A methionine on one of the target's β-strands lay at the heart of this site, between a stretch of backbone open to strand pairing and a largely hydrophobic patch of sheet. The target was a bleomycin resistance family protein from Bacteroidaceae, and the starting design was an 88-residue minibinder. Every structure and outcome below reflected a computational model's picture of the interface, and none came from a laboratory measurement.

Target sequence: MTYQNLTPNLMVADVAKTIEYYEKVLGFETIMSVPCDEKLVFAIVQSNNIMLMFQDEQSLKAEYPQLAECDYKAGLTLYIHVDNILSLYEQLKNQARIVKELHTTFYGSQDFVIEDCNNYILTFSQDK

Starting binder sequence: VSREARIDVRFVRDGGMAFWEIVIEGGISLRDIKRLARQFYEERDEAAERIAELAETASDEEVERLVREQTARLEEKLKEAVARAQAS

At the outset, the binder's second strand paired with the backbone of target Ile31 and Ser33, on either side of that methionine, Met32. The binder's first helix lay across target Val34, Phe42, Met51 and Met53. All swaps were made in the binder, each on the running best.

Ile24→Phe + Lys34→Asn was computed to give much weaker binding and was not kept. Ile24, on the second strand, had touched target Met32 and hydrogen-bonded through its backbone to Ser33. Lys34, on the first helix, had lain against target Phe42 and Met53, hydrogen-bonded to Gln55 and formed a salt bridge with Glu63. The variant could not be placed reliably. A bulky ring may have crowded the strand, or the short, neutral asparagine may have failed to replace lysine.

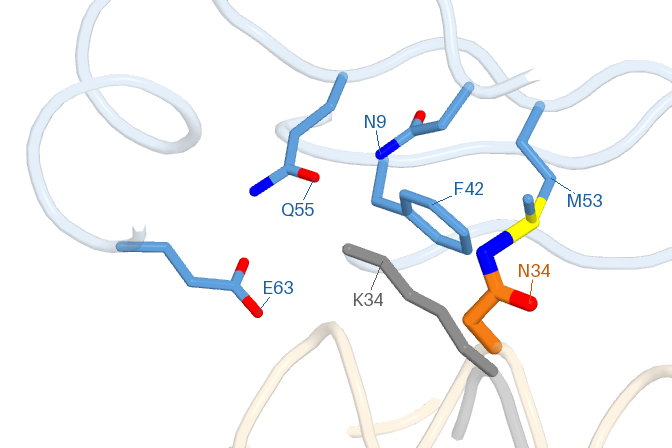
Lys34→Asn near target Phe42, Met53, Gln55 and Glu63, with the old side chain gray, the new one orange and target residues blue. Throughout, dashed lines are the polar contacts of just the one model drawn; some don't hold up in repeat predictions, and the text doesn't count them.

The Leu30→Phe variant was judged a worse binder in the prediction. Leu30, on the first helix, had nestled against target Val34, Phe42 and Gln55, whereas the phenylalanine variant had no dependable binding geometry. Both residues are hydrophobic, so size or shape was the likely problem.

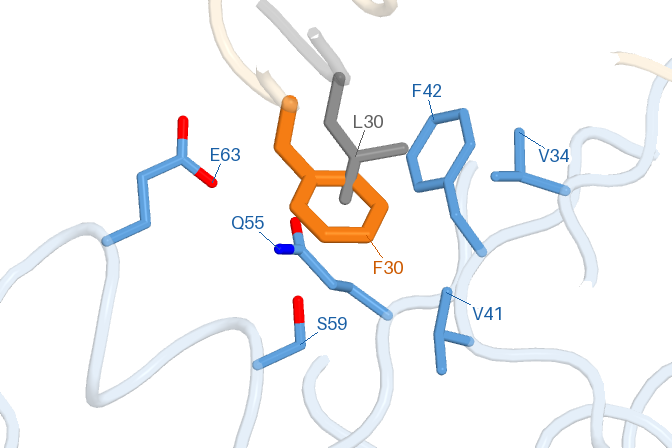
Leu30→Phe near target Val34, Phe42 and Gln55.

With Glu25→Ser introduced, predicted affinity held steady, and the running best stood. Serine touched target Pro35 as glutamate had, suggesting that this strand position needed neither length nor charge. Elsewhere, binder Phe40 met target Met32, while binder Met17 and Ile33 lost touch with target Glu29 and Val34, respectively.

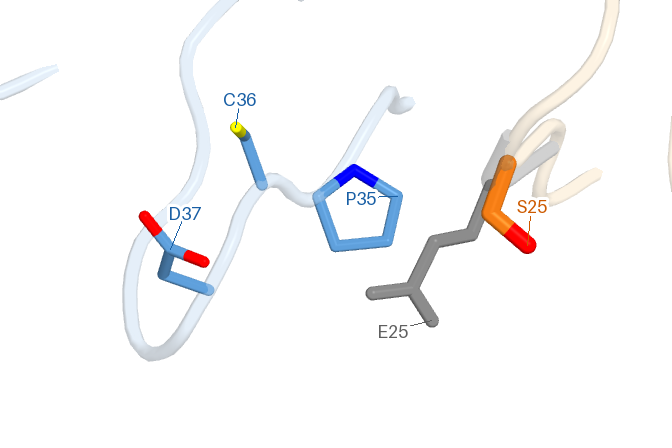
Glu25→Ser beside target Pro35, Cys36 and Asp37.

With Val23→Ile + Arg38→Met, the binder was expected to bind about as tightly, and neither swap was adopted. Isoleucine preserved the strand's contact with target Pro35. On the helix, Arg38 had touched target Asn5 and hydrogen-bonded to Thr7, whereas methionine settled against target Met51, perhaps an even trade of polar for hydrophobic contact.

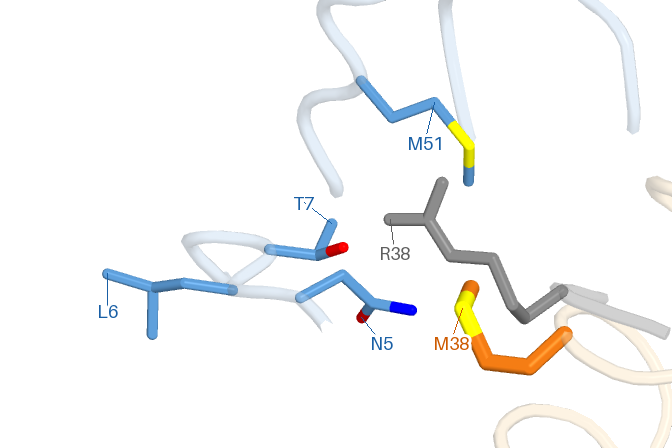
Arg38→Met near target Asn5, Thr7 and Met51.

Versus the running best, Glu21→Met + Arg38→Pro was predicted to be by far the weaker binder. Glu21, on the second strand, had only grazed target Thr30 and Ile31, and no trustworthy complex emerged for the variant. Proline lacks a backbone NH and could have distorted the first helix, although the methionine could also have contributed.

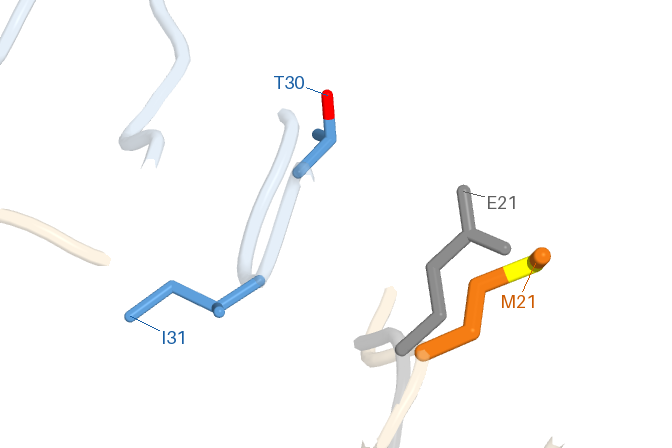
Glu21→Met near target Thr30 and Ile31, with the variant overlaid on the earlier design's pose.

Tighter binding was computed for Glu43→Asn, which became the running best. Neither side chain at this first-helix position made lasting contact with the target, so the contacts did not explain the gain.

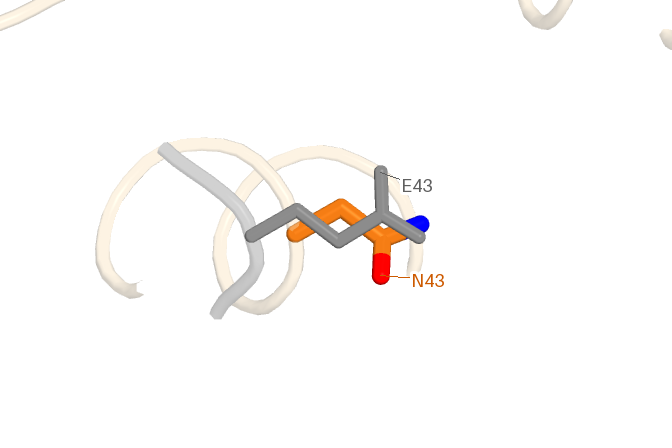
Glu43→Asn, with no target residue near enough to be drawn.

The Met17→Arg + Glu21→His variant was judged better in the model, and both swaps were carried forward. Met17, on the second strand, had by then only brushed target Glu29. Arginine lay against that residue and hydrogen-bonded to the backbone of target Gly27 and Phe28. Histidine replaced the glancing contact of Glu21, resting on target Thr30, Ile31 and Met32 and hydrogen-bonding to Ser33. Its flat, polar ring appeared well suited to this strand surface, but either swap could have driven the gain.

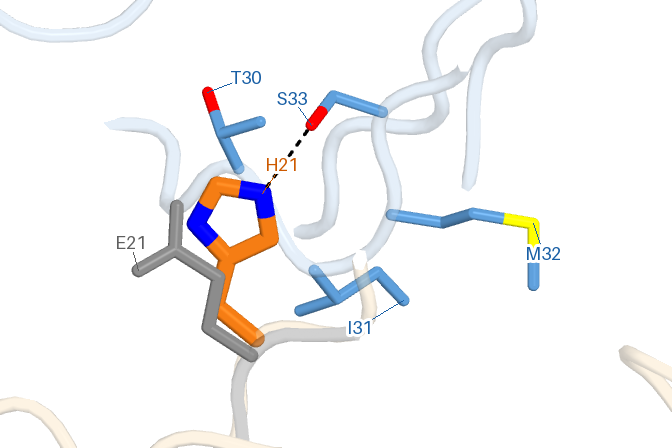
Glu21→His beside target Thr30, Ile31, Met32 and Ser33.

After Ile22→Ala + Glu76→Arg, modelled affinity was essentially unchanged, and the pair was set aside. Alanine kept the contact with target Met32 and the hydrogen bonds to Ile31 and Ser33, which depended on the main chain. Binder Ile24, Ile33 and Phe40 picked up contacts with target Met32, Phe42 and Ile31, respectively. Position 76, on the second helix, had no persistent target contact in either form.

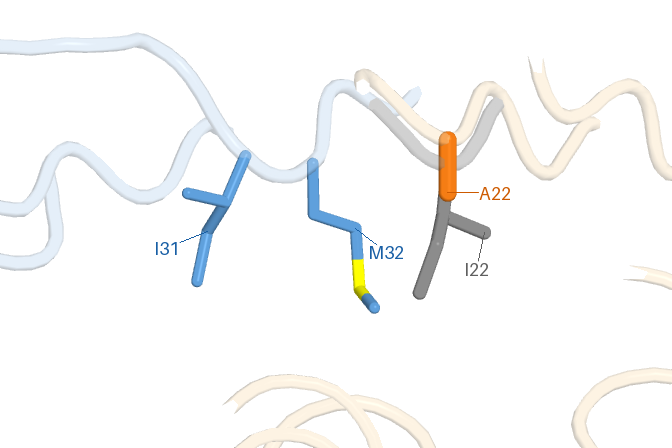
Ile22→Ala beside target Ile31 and Met32.

With Arg3→Phe + Glu25→Gln, the binder was expected to bind less tightly. Glutamine still touched target Pro35, and loop position 3 did not engage the target before or after. The contacts offered no reason for the decline.

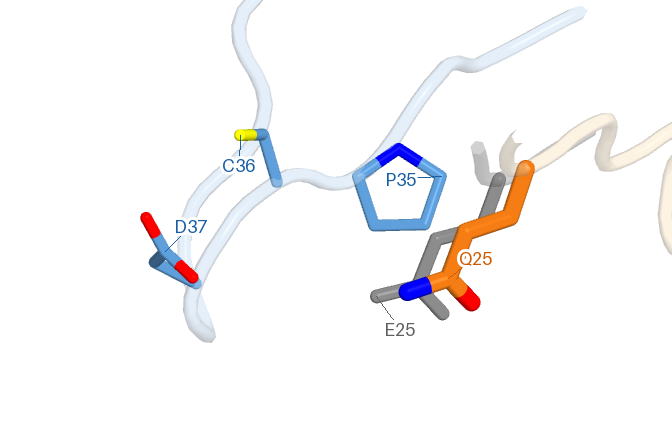
Glu25→Gln beside target Pro35, Cys36 and Asp37.

Ile22→Ala + Tyr41→Asp was predicted to be a stronger binder than the running best and replaced it. On the first helix, Tyr41 had leaned on target Ile31 and Met51. Aspartate retained the Met51 contact and accepted a hydrogen bond from target Gln46. Alanine again preserved the strand pairing, while binder Ile24 and Phe40 gained contact with target Met32, and binder Ile33 with target Phe42. The earlier neutral result with Ile22→Ala pointed toward the aspartate as the source of the gain, but neither swap was tried alone.

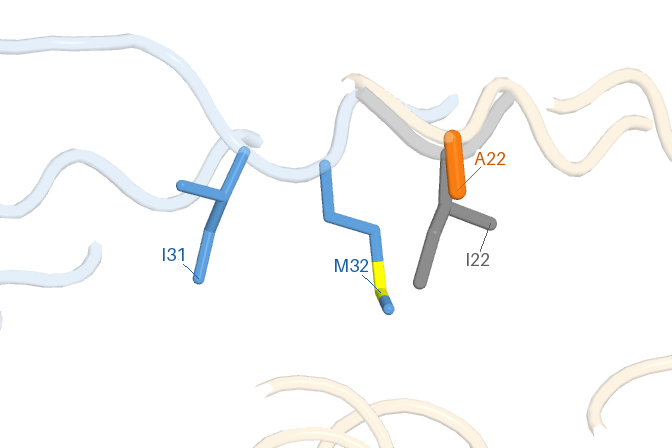
Ile22→Ala against target Ile31 and Met32.

The calculation for Asp41→Arg + Ala85→Ile gave far weaker binding. Arginine touched target Ile31, Asn49 and Met51 and hydrogen-bonded to the backbone of Asn48 and Asn49, but gave up the bond to Gln46. Binder His21 also lost target Ile31. Position 85, on the second helix, stayed clear of the target. The long cation may have fitted poorly despite its new contacts, though an indirect effect of the isoleucine could not be excluded.

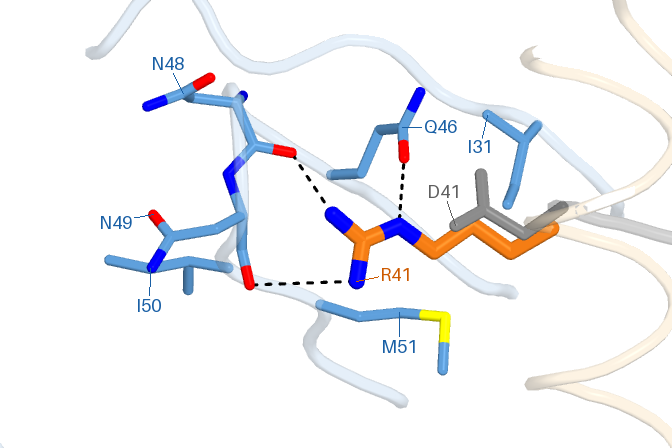
Asp41→Arg among target Ile31, Gln46, Asn48, Asn49 and Met51.

The Phe19→His variant was judged equivalent in predicted binding and was not retained. Both rings lay against target Glu29 from the second strand, and histidine added a hydrogen bond to the backbone of target Thr30. An exposed hydrogen bond often gains little over one made with water, which may explain the lack of benefit.

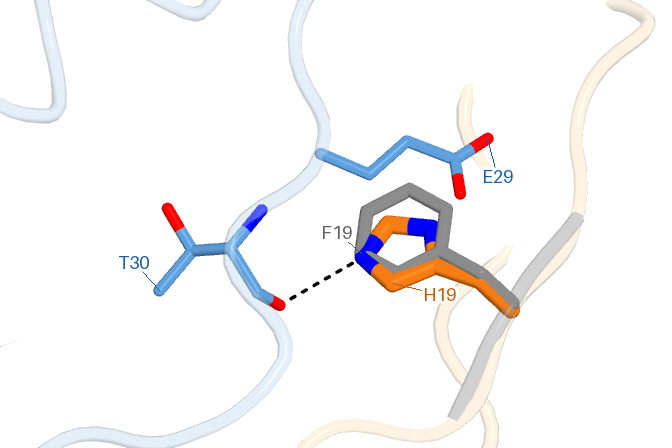
Phe19→His beside target Glu29 and Thr30.

With Leu30→Asp + Lys34→Leu introduced, computed affinity fell sharply. Aspartate abandoned the leucine's contacts with target Val34, Phe42 and Gln55 and placed a negative charge near Glu63. Leucine at 34 touched target Thr7 and Met53 but could make neither of lysine's polar bonds. Together the swaps probably turned attraction to Glu63 into repulsion. Contacts also shifted elsewhere, and binder Asp41 lost its bond to target Gln46.

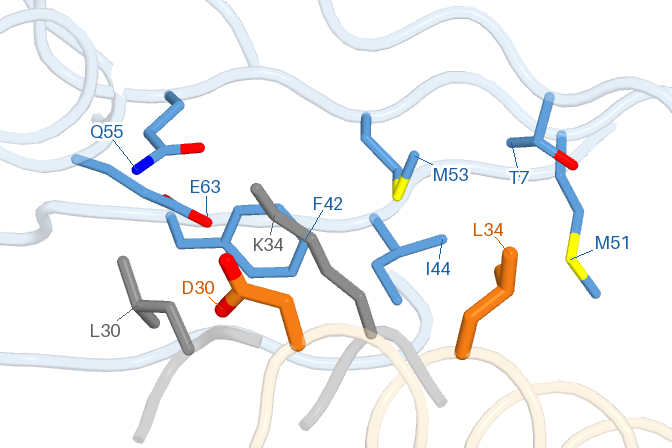
Leu30→Asp + Lys34→Leu near target Phe42, Met53, Gln55 and Glu63.

With His21→Met + Ile33→Met, the binder was expected to bind much less tightly. His21 had covered target Thr30 to Met32 and bonded to Ser33, while Ile33, on the first helix, had rested on target Val34 and Phe42. The model found no convincing arrangement for the variant. Methionine could reproduce neither histidine's hydrogen bond nor isoleucine's branched shape. Both designs with Met21 had now fared badly, though each carried another swap.

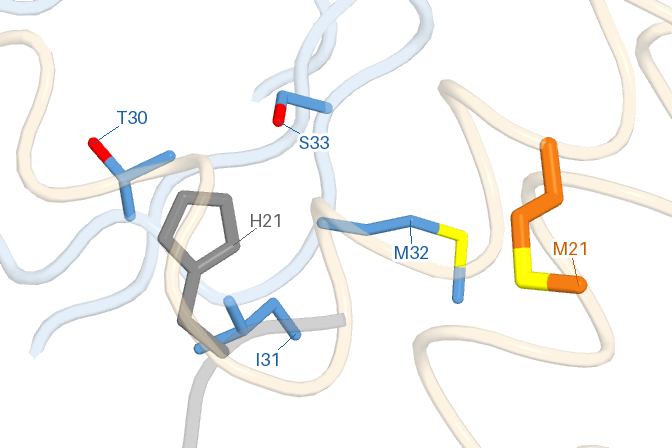
His21→Met near target Thr30 to Ser33, with the variant overlaid on the earlier design's pose.

Compared with the running best, Lys34→Phe was predicted to be a much weaker binder. The ring touched target Met53, but the contact with Phe42, the hydrogen bond to Gln55 and the salt bridge with Glu63 disappeared. Further away, binder Asp14 approached the like-charged target Glu23. This single swap isolated the importance of Lys34. Along with the asparagine and leucine variants, it suggested that the site called for a long aliphatic stem ending in a positive charge.

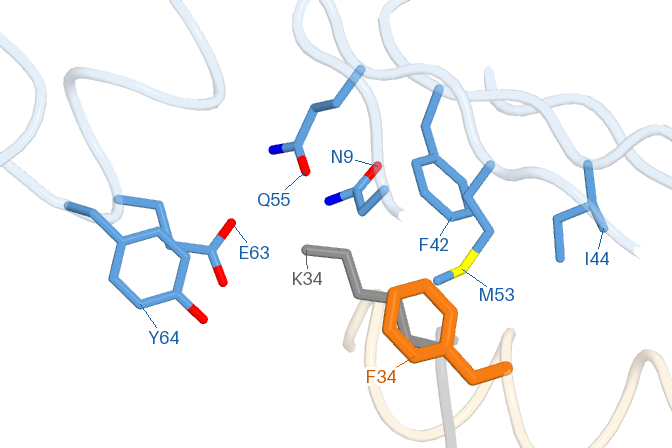
Lys34→Phe near target Phe42, Met53, Gln55 and Glu63.

Weaker binding was computed for Asp14→Arg + Phe40→Pro. Asp14, on the first strand, had scarcely reached target Lys24, whereas arginine formed a salt bridge with target Glu23. Binder Arg17 gained another with target Glu29. On the helix, Phe40 had touched target Met32, but proline met Gln46 and Met51 instead, and binder Asp41 lost its bond to target Gln46. Disturbance of the helix plausibly outweighed the new ion pairs.

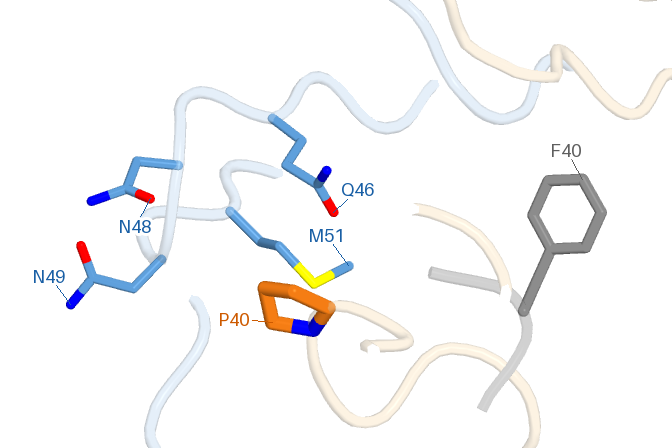
Phe40→Pro near target Gln46, Asn48, Asn49 and Met51, with the old binder overlaid on the new pose.

The Asp14→Ser + Arg38→Lys variant was judged on a par with the running best in the model and was not taken up. Neither new side chain held a target contact, so the marginal approach to target Lys24 and the contact with target Asn5 both lapsed. Binder His21 also lost target Ile31. These contacts seemed to contribute little.

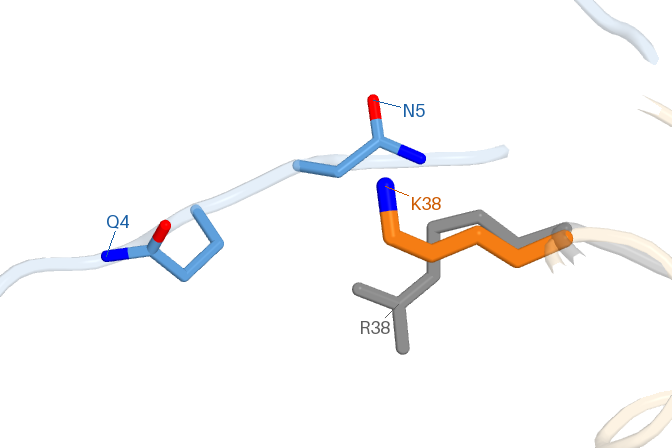
Arg38→Lys near target Gln4 and Asn5.

With Glu25→Phe + Ala37→Tyr in place, predicted affinity stayed level, leaving the running best unchanged. Phenylalanine maintained the contact with target Pro35. Ala37, on the first helix, had hardly reached target Ile44, while tyrosine spread across target Thr7, Met32, Ile44, Met51 and Met53 and hydrogen-bonded to Thr7. Binder Ala22 and Ile33 lost target Met32 and Val34, respectively, so the ring may have gained its contacts at their expense.

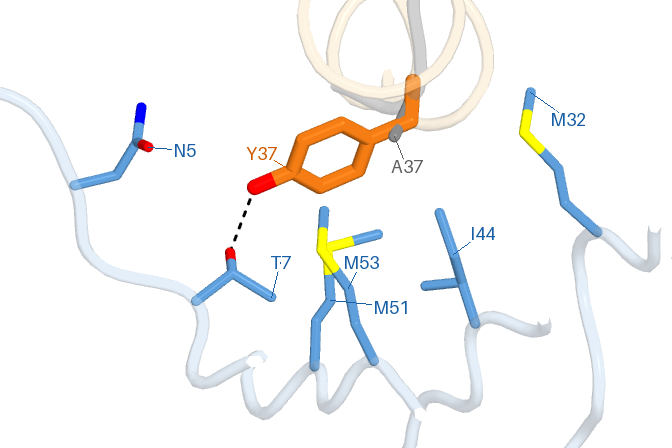
Ala37→Tyr among target Thr7, Met32, Ile44, Met51 and Met53.

With Leu30→Glu + Ile33→Ala, the binder was expected to bind far less tightly. Both new residues still touched target Phe42, but neither reached Val34, and glutamate lost Gln55 and sat close to the like-charged Glu63. As in the design with Asp30, thinner hydrophobic packing combined with charge repulsion was the likely cause, although the two swaps were not separated.

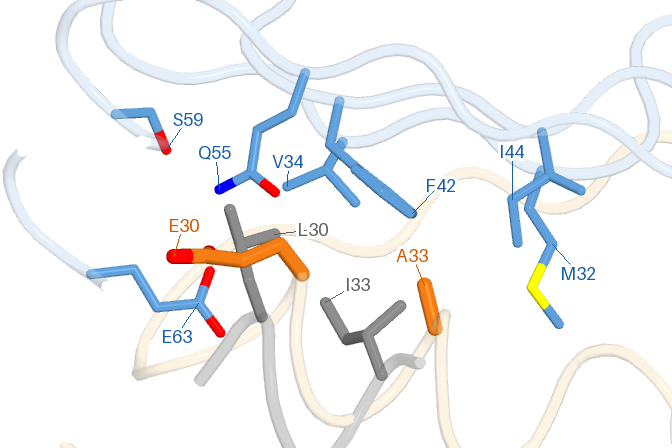
Leu30→Glu + Ile33→Ala near target Val34, Phe42, Gln55 and Glu63.

The best design overall carried Met17→Arg + Glu21→His + Ile22→Ala + Tyr41→Asp + Glu43→Asn. It was predicted to bind far better than the starting design, with a confidently modelled interface.

Final binder sequence: VSREARIDVRFVRDGGRAFWHAVIEGGISLRDIKRLARQFDENRDEAAERIAELAETASDEEVERLVREQTARLEEKLKEAVARAQAS

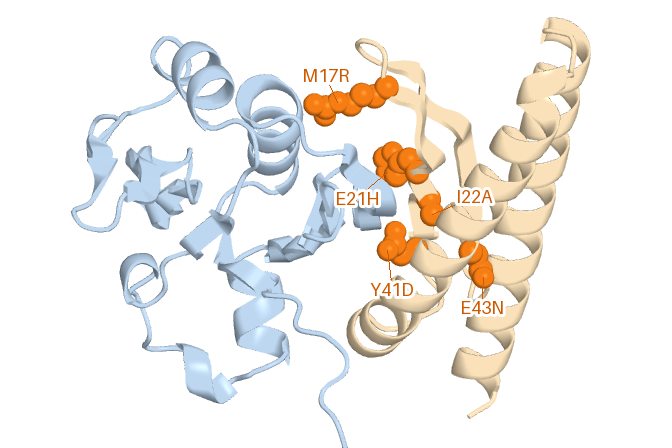
The whole final complex, with the target pale blue, the binder pale orange and side chains that differ from the start as orange spheres.

The predictions favored a binder that paired a strand with target Ile31 and Ser33 and laid a helix over the adjoining sheet. On the helix, the clearest preferences were for Leu30, a medium-sized aliphatic residue against target Val34 and Phe42, and for Lys34, whose stem crossed target Phe42 and Met53 and whose amine reached Gln55 and Glu63. Less direct evidence supported branched Ile33 on the same hydrophobic patch and a short hydrogen-bond acceptor, Asp41, facing target Gln46. Binder Asn43 helped without an evident contact.

On the strand, binder positions 22 and 24 supplied the backbone pairing and flanked target Met32, with alanine sufficient at 22. His21 and Arg17 were favored as a pair, offering a polar ring toward target Ser33 and a long donor toward the backbone of target Gly27. Binder positions 19, 23, 25, 37 and 38 accepted some variation without a predicted gain.

The models argued against phenylalanine at binder position 30 and against replacing Lys34 with an uncharged residue. From paired swaps, they also cautioned against acidic residues at 30 near target Glu63, proline in the contacting helix, methionine at 21 and arginine at 41. Extra contacts alone did not ensure tighter predicted binding.